# Mutations at the interface of a nanobody with UPF0235 protein H7210_12540

The target was H7210_12540, a UPF0235 family protein from a Phycisphaerales bacterium, and the sequence used may represent one domain of it. Its site comprised a strand near the N terminus together with neighbouring strands, loops and helices.

Target sequence: MSIASQDKTSEAPATLIAVKAVPGAKRDEVVGRLGERLKVRISAPPEDGKANKAICELLARELGVRARDVEVVRGHSSAEKTLRVMGVQAIDIENKWPQ

Starting nanobody (VHH) sequence: QVQLQESGGGLVQAGGSLRLSCAASGSYKDDAAMTWYRQAPGKQREWVATMFDEDYKSYASSVEGRFTLSRDNAKNTVYLQMNSLKPEDTAVYYCNLQFSFKSYWGQGTQVTVSS

The two are predicted to dock like this:
């Protein structure tokens, strides 16, 4: 019974995560909290949604969810973005990146 | 600090409709997620629906097509329109407001669906 997470719409809470994206990094990484935002460094350029895709992939990897479970919902063209993450609660984020 | 107040619960016949309201007061950011959960007697609390904004809403499979989320931003209120109600929808319904590292809960409103 190894893969049980795929049919979790009725049990999968969603969380909004506010981030601040910093371009020009050598690699993608979560730096830590910056106030109410999660500061992330992204190597991808901001144009054509490349940074947004990279941020979603980074957070999915860090939080143990699939890339399709993470979506930018506000701030597509801004350094200050809001992401929706399915299958994660606020406490999970706080435990991973405490202030 | 945010205070949430649910309302709109009650007794309804199977097949009927109810609209629940979740009014928020206090200081919070407009980009918080509003989620409905429900808990039936003797059962675990289950997720019902989440509103991220008017373009991004998500529903549990058991209620999809029957329940609809909407928001009135001037009143800081999210609504759950519940149509085609079934006895298995009987539960206390709770609203939850969440933003990154903060989570707030209401006290719940009872919905009872008679057969």
């Amino acid at each position: 019974m190894s893969i049980a997470s795929q049919d979790k719409t009725s049990e999968a809470p969603a969380t909004l995560i506010a981030v601040k994206a910093v371009p020009g990094a050598k690699r993608d990484e979560v730096v830590g909290r910056l106030g109410e935002r999660l500061k992330v460094r992204i190597s991808a350029p901001p144009e054509d949604g490349k940074a947004n895709k990279a941020i979603c992939e980074l957070l999915a990897r860090e939080l143990g969810v699939r890339a399709r479970d993470v979506e930018v919902v506000r701030g597509h063209s801004s350094a200050e973005k809001t992401l929706r993450v399915m299958g994660v609660q606020a406490i999970d984020i706080e435990n991973k990146w405490p202030q | 600090q945010v205070q949430l107040q649910e309302s709109g619960g009650g007794l309804v016949q199977a097949g009927g409709s109810l609209r629940l309201s979740c009014a928020a007061s206090g200081s919070y950011k407009d980009d918080a997620a509003m989620t409905w959960y429900r808990q039936a007697p003797g059962k675990q609390r289950e997720w019902v629906a989440t509103m991220f904004d008017e373009d991004y809403k998500s529903y549990a499979s058991s209620v999809e097509g029957r329940f609809t989320l909407s928001r009135d931003n001037a009143k800081n209120t999210v609504y759950l329109q519940m149509n085609s109600l079934k006895p298995e929808d009987t539960a206390v319904y709770y609203c939850n407001l969440q933003f990154s590292f903060k989570s707030y809960w209401g006290q719940g409103t009872q919905v009872t669906v008679s057969s």

Structures and outcomes were computed rather than measured, with each verdict on binding resting on how a predicted interface scored. Numbering is sequential along each chain rather than by an antibody scheme. Each variant was made from, and compared with, the best design so far, called the template.

At the start, binder Ser100 in CDR3 paired backbone to backbone with target Leu16, while nearby Phe101 lay against target Arg33, Glu36 and Ile93. In CDR2, binder Phe52 covered target Ala14, Leu16 and Arg84.

## CDR2 and the base of CDR3

D53S, in CDR2, was predicted to be tolerated, and the template was unchanged. Neither aspartate nor serine made a lasting contact with the target, so the charge appeared dispensable in this pose.

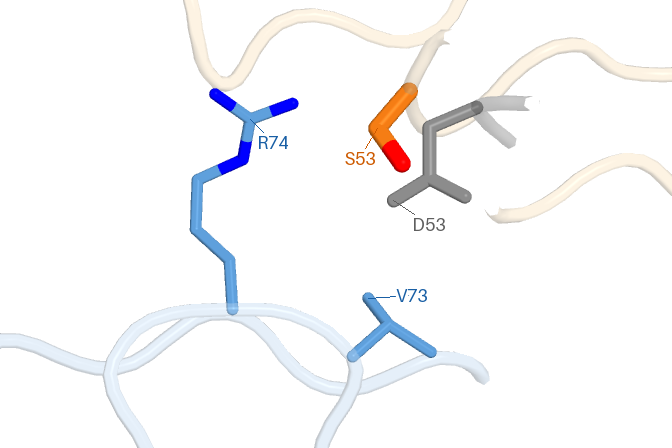
D53S near target Val73 and Arg74, with the old side chain in gray, the new one in orange and target residues in blue. These views use one predicted model apiece and draw its polar contacts as dashes; a bond that most other predictions lack is treated as absent in the text.

Q98W, in CDR3, ranked lower and was discarded. Binder Gln98 had hydrogen-bonded to target Thr15 and rested against Thr15 and Ala90. The tryptophan variant could not be placed reliably, perhaps because a rigid indole cannot stand in for a slender, flexible amide.

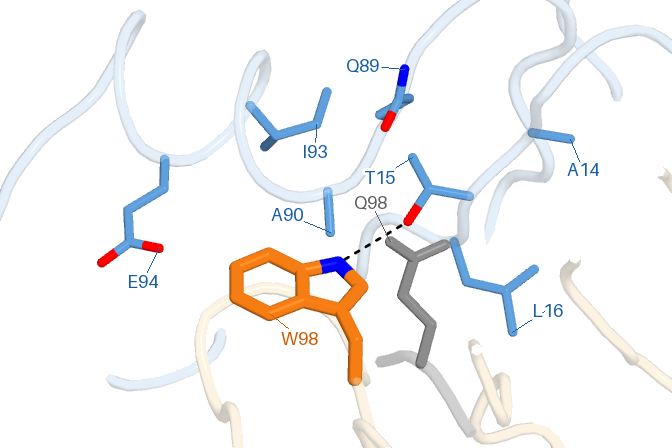
Q98W with target Ala14, Thr15, Leu16, Gln89, Ala90, Ile93 and Glu94.

Y56M, in CDR2, scored level with the template and was not adopted. Methionine leaned on target Val73 as tyrosine had, suggesting that this contact needed no aromatic ring.

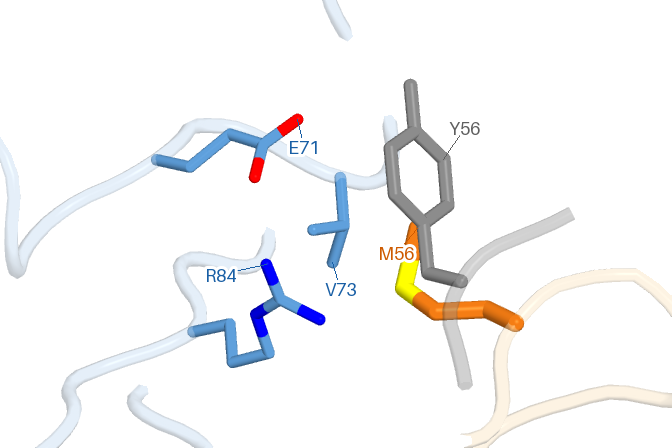
Y56M with target Glu71, Val73 and Arg84.

D31R+F52E+S58R ranked far higher and became the template. In a shifted pose, binder Glu52 kept the contact with target Leu16 and formed a salt bridge to Arg84, which phenylalanine could only lie against. Where serine had just grazed target Met86, binder Arg58 packed against it and hydrogen-bonded to the backbone of Thr9 and Ala12. In CDR1, binder Arg31 replaced a loosely engaged aspartate and met target Arg74 despite their like charges. Binder Ser61 also reached target Glu11, and binder Phe101 reached target Trp97. This variant alone could not apportion the gain among its mutations.

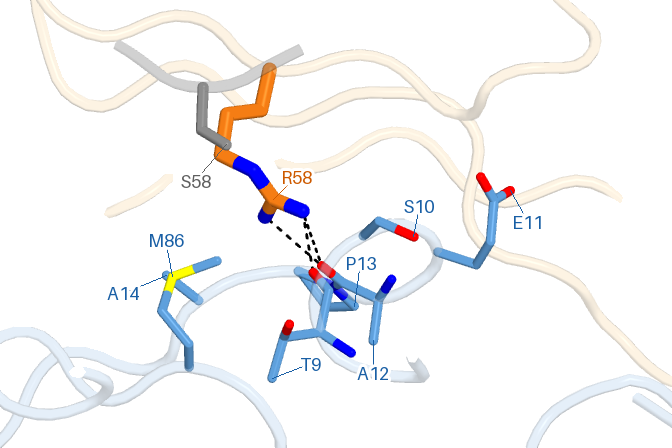
S58R with target Thr9 through Ala14 and Met86.

## The CDR3 contact surface

F101L was predicted to be severely damaging and was dropped. Binder Phe101 had spanned target Arg33, Glu36, Leu38, Ile93, Glu94 and Trp97, whereas leucine retained only Arg33 and Leu38. Neighbouring binder Phe99 also left target Leu16 and Ala18 for Glu36. Hydrophobicity alone seemed insufficient, and the broad, flat ring was probably needed to cover this patch.

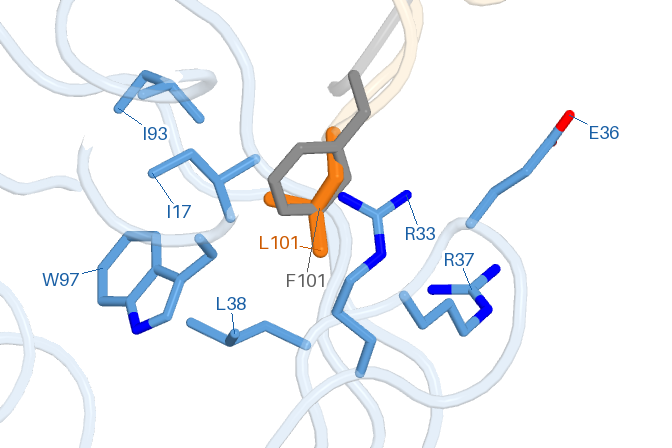
F101L with target Ile17, Arg33, Glu36, Arg37, Leu38, Ile93 and Trp97.

Q98L scored far below the template and was rejected. In this template, binder Gln98 hydrogen-bonded to the backbone of target Leu16 while touching Thr15 and Ala90. With leucine, no dependable binding mode emerged. Its side chain is similar in size but cannot form hydrogen bonds, which pointed to the amide as the important feature.

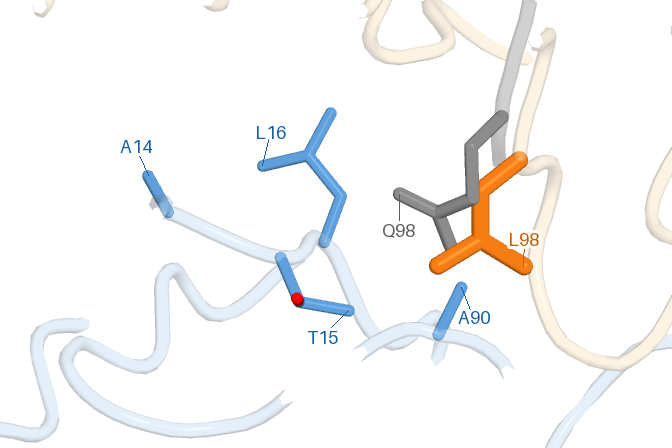
Q98L with target Ala14, Thr15, Leu16 and Ala90.

The predicted effect of S103Q, in CDR3, was positive, and it was carried forward. Serine had only brushed target Glu94, but the longer glutamine settled against Ala90, and binder Gln98 gained packing on target Leu16. The added reach may have filled out the edge of the interface.

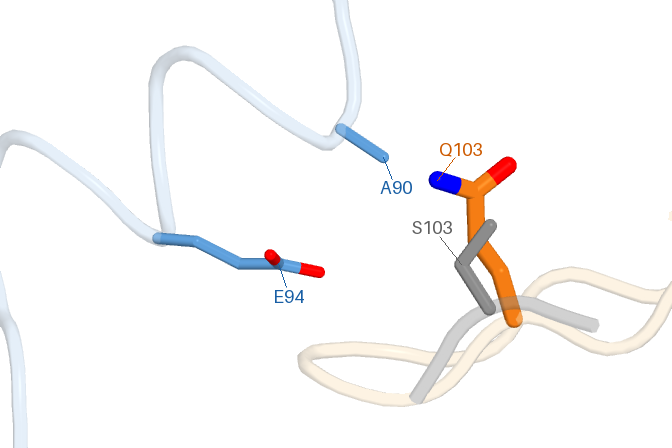
S103Q with target Ala90 and Glu94.

## Contacts spanning the three CDRs

R58Q left the ranking essentially unchanged and was not kept. Binder Gln58 gave up the arginine's hydrogen bonds to the backbone of target Thr9 and Ala12, and binder Ser61 lost its bonds to target Glu11. A new backbone pairing between binder Trp47 and target Thr9 may have compensated, suggesting that the target's N-terminal segment could be held in more than one way.

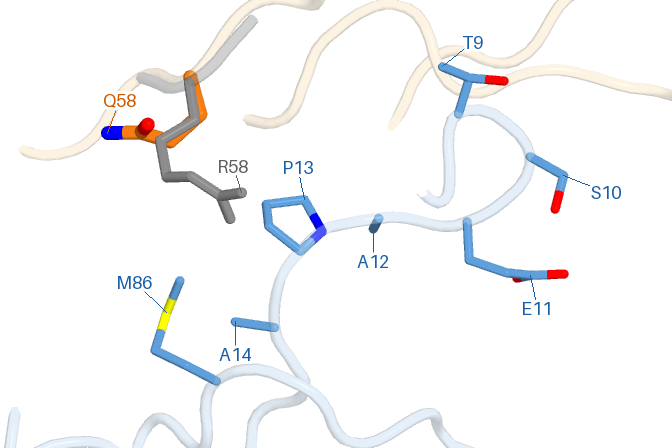
R58Q with target Thr9 through Ala14 and Met86.

R31G+T35V+S100G was markedly inferior by the score and was set aside. Binder Gly100 preserved the backbone pairing with target Leu16 but lost the serine's packing on Ile17 and Ala18 and its hydrogen bonds to the backbone of Ala18 and Glu36. In CDR1, binder Gly31 scarcely reached target Arg74, and binder Val35 lacked the threonine's faint contact with target Pro13. Lost side chains and looser loops were plausible causes, although no mutation could be singled out.

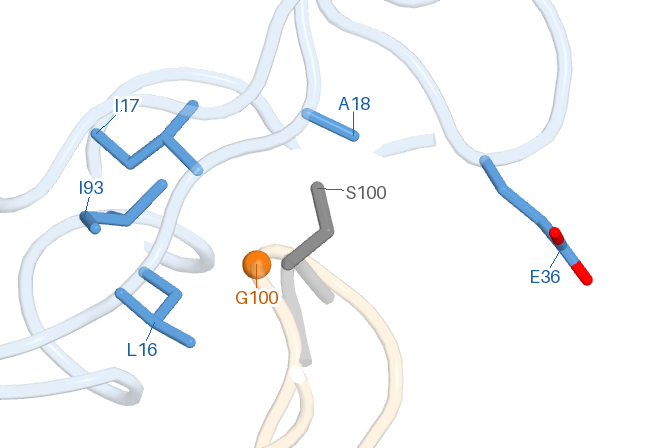
S100G with target Leu16, Ile17, Ala18, Glu36 and Ile93.

Y56W+F99I+F101L ranked much lower, so the template stood. Binder Trp56 extended the tyrosine's contact with target Arg84 to Ala14 and Met86, but binder Ile99 lost the phenylalanine's contact with target Ala18. Binder Leu101 again failed to reach target Ile93, Glu94 and Trp97. Since F101L alone had been very costly, it could account for the result, leaving the other mutations unresolved.

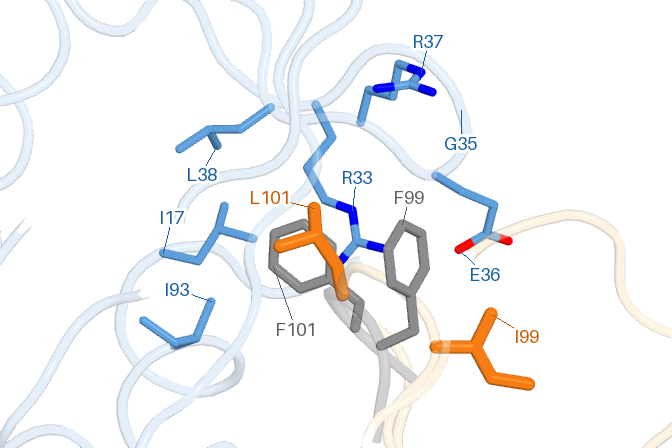
F101L and F99I with target Ile17, Arg33, Gly35 through Leu38, and Ile93.

## The CDR3 tip and the CDR2 face

For F101N, the predicted effect was strongly negative, and the mutation was discarded. Phenylalanine had bridged target Arg33 and Glu36 on one side and Ile93, Glu94 and Trp97 on the other, but the asparagine variant yielded no trustworthy pose. A small polar side chain presumably offered too little surface, consistent with the result for leucine.

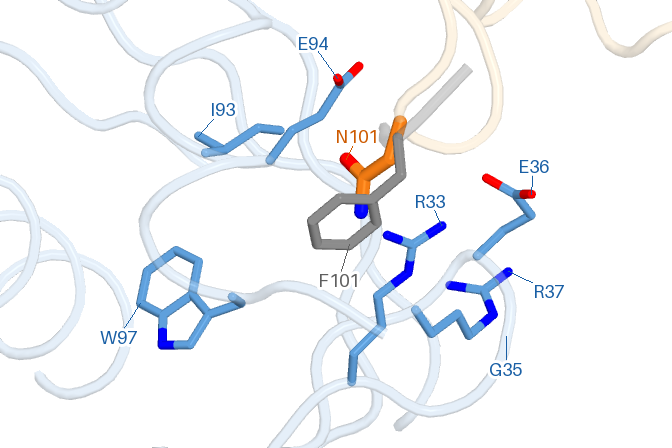
F101N, with the variant laid onto the earlier design's pose, beside target Arg33, Gly35, Glu36, Arg37, Ile93, Glu94 and Trp97.

Y56E scored well below the template, by a large margin, and was not retained. It exchanged the tyrosine's packing on target Arg84 for a salt bridge, and binder Asp53 gained another with target Arg74, while binder Arg58 lost its bond to target Thr9. These contacts did not readily explain the size of the drop. Possibly Arg84, already paired with binder Glu52, was better served by a nonpolar surface than by further negative charge, which would also fit the earlier tolerance of methionine.

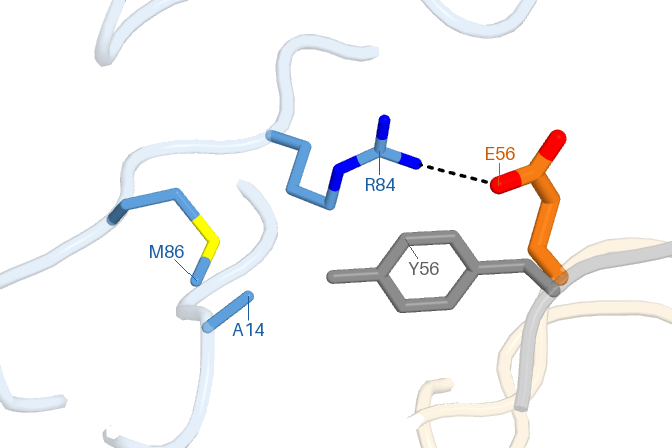
Y56E with target Ala14, Arg84 and Met86.

T50N, in CDR2, was inferior by the score and was rejected. Threonine had made only glancing contact with target Pro13, whereas asparagine pressed against it and hydrogen-bonded to the backbone of Ala14. However, binder Ser61 lost its backbone bond to target Glu11, and binder Gln98 its packing on target Leu16. The local gain may have disturbed the fit elsewhere.

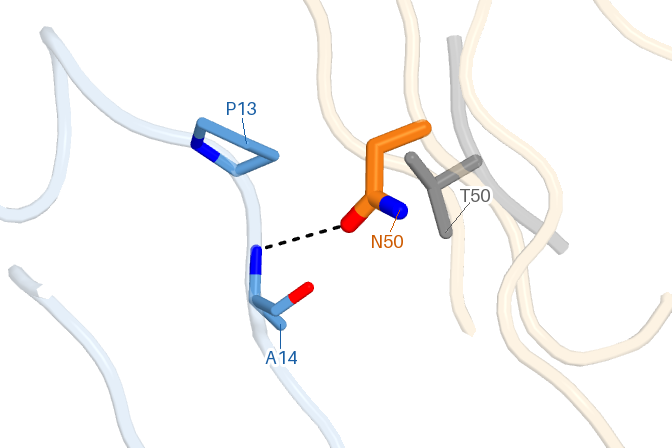
T50N with target Pro13 and Ala14.

## CDR1 and the central strand

K29F, in CDR1, was predicted to be advantageous and entered the template. Neither lysine nor phenylalanine steadily touched the target, so the effect was probably indirect, through the shape of the loop. Binder Tyr28 gained a hydrogen bond to target Glu36. Binder Arg31 moved its side chain away from target Arg74 and formed a salt bridge with Glu36, although this placed it near the like-charged Arg37.

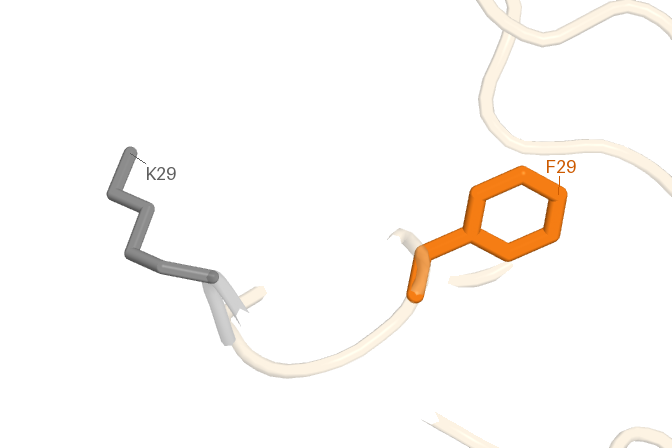
K29F, with the old binder laid onto the new pose and no target residue close enough to be drawn.

Q98V ranked far lower and was dropped. Valine still touched target Thr15 and Ala90 but lost the glutamine's packing and backbone hydrogen bond at Leu16. Binder Ser100 also lost packing on target Ala18, and binder Phe101 on target Trp97. Together with tryptophan and leucine, this suggested that the Gln98 amide helped seat CDR3 along the target strand.

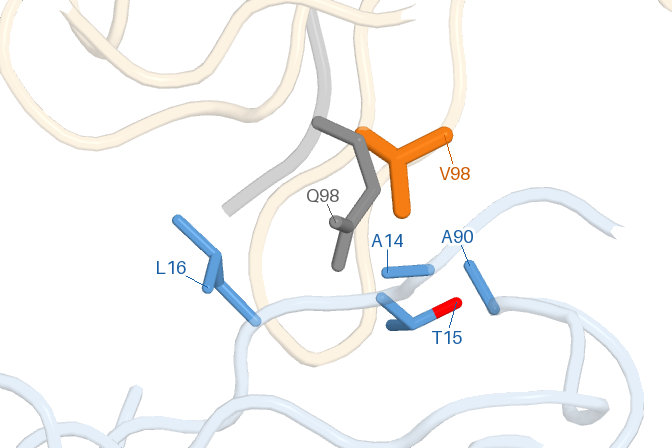
Q98V with target Ala14, Thr15, Leu16 and Ala90.

F29P+R31D+E52F was predicted to be highly damaging and was not adopted. The pose shifted, and binder Pro29, like phenylalanine, stayed clear of the target. Binder Asp31 formed a salt bridge with target Arg74 in place of the arginine's bridge to Glu36, which also lost its bond from binder Tyr28. Binder Phe52 lay against target Ala14, Leu16 and Arg84 without the glutamate's salt bridge. The individual contributions could not be separated here.

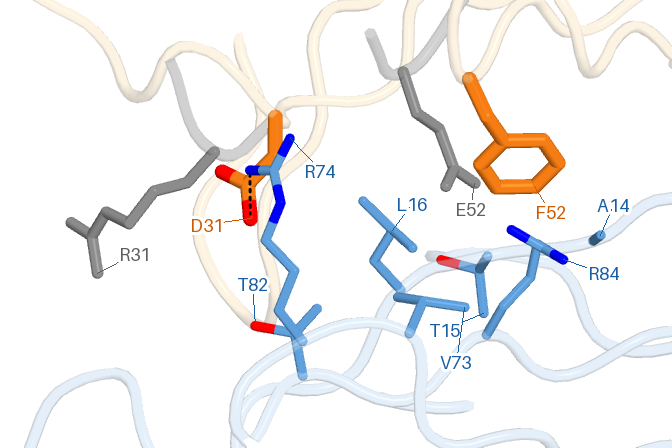
E52F and R31D with target Ala14, Thr15, Leu16, Val73, Arg74, Thr82 and Arg84.

D53E+Y59G+S100G scored below the template and was set aside. Binder Glu53 turned a marginal contact with target Arg74 into a salt bridge, and binder Gly59 grazed target Ser10 where tyrosine had made no stable contact. Binder Gly100 again kept the pairing with target Leu16 but lost the serine's contacts with Ala18 and Glu36. S100G was a reasonable suspect, although it was never tested alone.

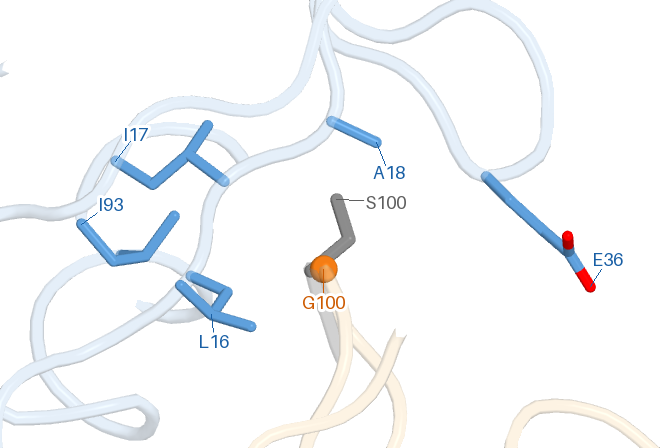
S100G with target Leu16, Ile17, Ala18, Glu36 and Ile93.

E52F on its own ranked lower and was not kept. Phenylalanine packed against target Leu16, Val73 and Arg74 but gave up the glutamate's packing and salt bridge at Arg84, and binder Arg58 lost its bond to target Ala12. Charge pairing thus appeared more valuable here than aromatic packing. The decline was smaller than for F29P+R31D+E52F, implying that the CDR1 mutations had added to that loss.

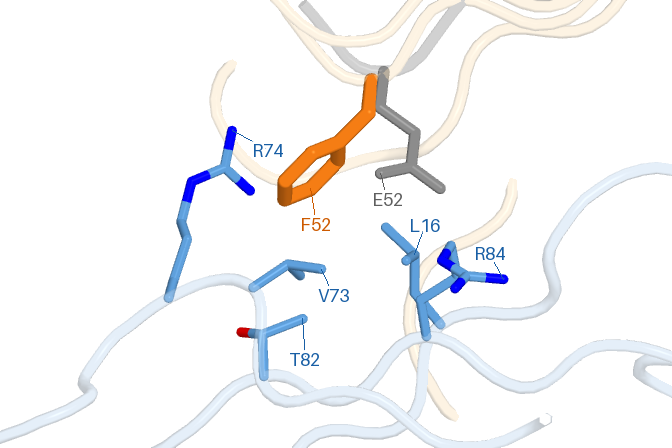
E52F with target Leu16, Val73, Arg74, Thr82 and Arg84.

## The interface as a whole

The best design carried K29F+D31R+F52E+S58R+S103Q. It ranked far above the starting nanobody, and its interface was predicted with confidence.

Final nanobody sequence: QVQLQESGGGLVQAGGSLRLSCAASGSYFDRAAMTWYRQAPGKQREWVATMEDEDYKRYASSVEGRFTLSRDNAKNTVYLQMNSLKPEDTAVYYCNLQFSFKQYWGQGTQVTVSS

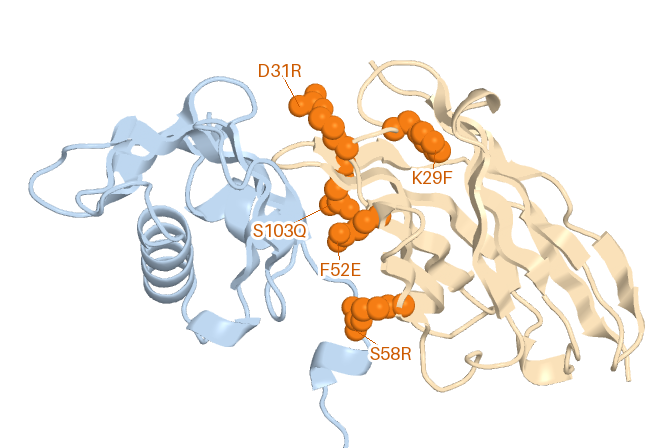
The whole final complex, with the target in pale blue, the binder in pale orange and side chains that differ from the start as orange spheres.

The predictions favored a CDR3 laid along target Thr15 through Ala18, with a hydrogen-bonding glutamine at binder position 98 and a large aromatic ring at 101 spanning target Arg33, Glu36, Ile93, Glu94 and Trp97. Serine at binder position 100 linked target Leu16, Ala18 and Glu36, though its value was inferred only from combined mutations. Glutamine at 103 was preferred to serine beside target Ala90.

Outside CDR3, the predictions favored glutamate at binder position 52 opposite target Arg84, with an uncharged packing residue such as tyrosine at 56. They also favored phenylalanine at 29, in a CDR1 that presented Tyr28 and Arg31 to target Glu36. Binder position 58 accepted arginine or glutamine. The changes to avoid were hydrophobic replacements at 98, smaller side chains at 101, glutamate at 56, asparagine at 50 and phenylalanine at 52. A new salt bridge or hydrogen bond was not by itself enough to improve predicted binding.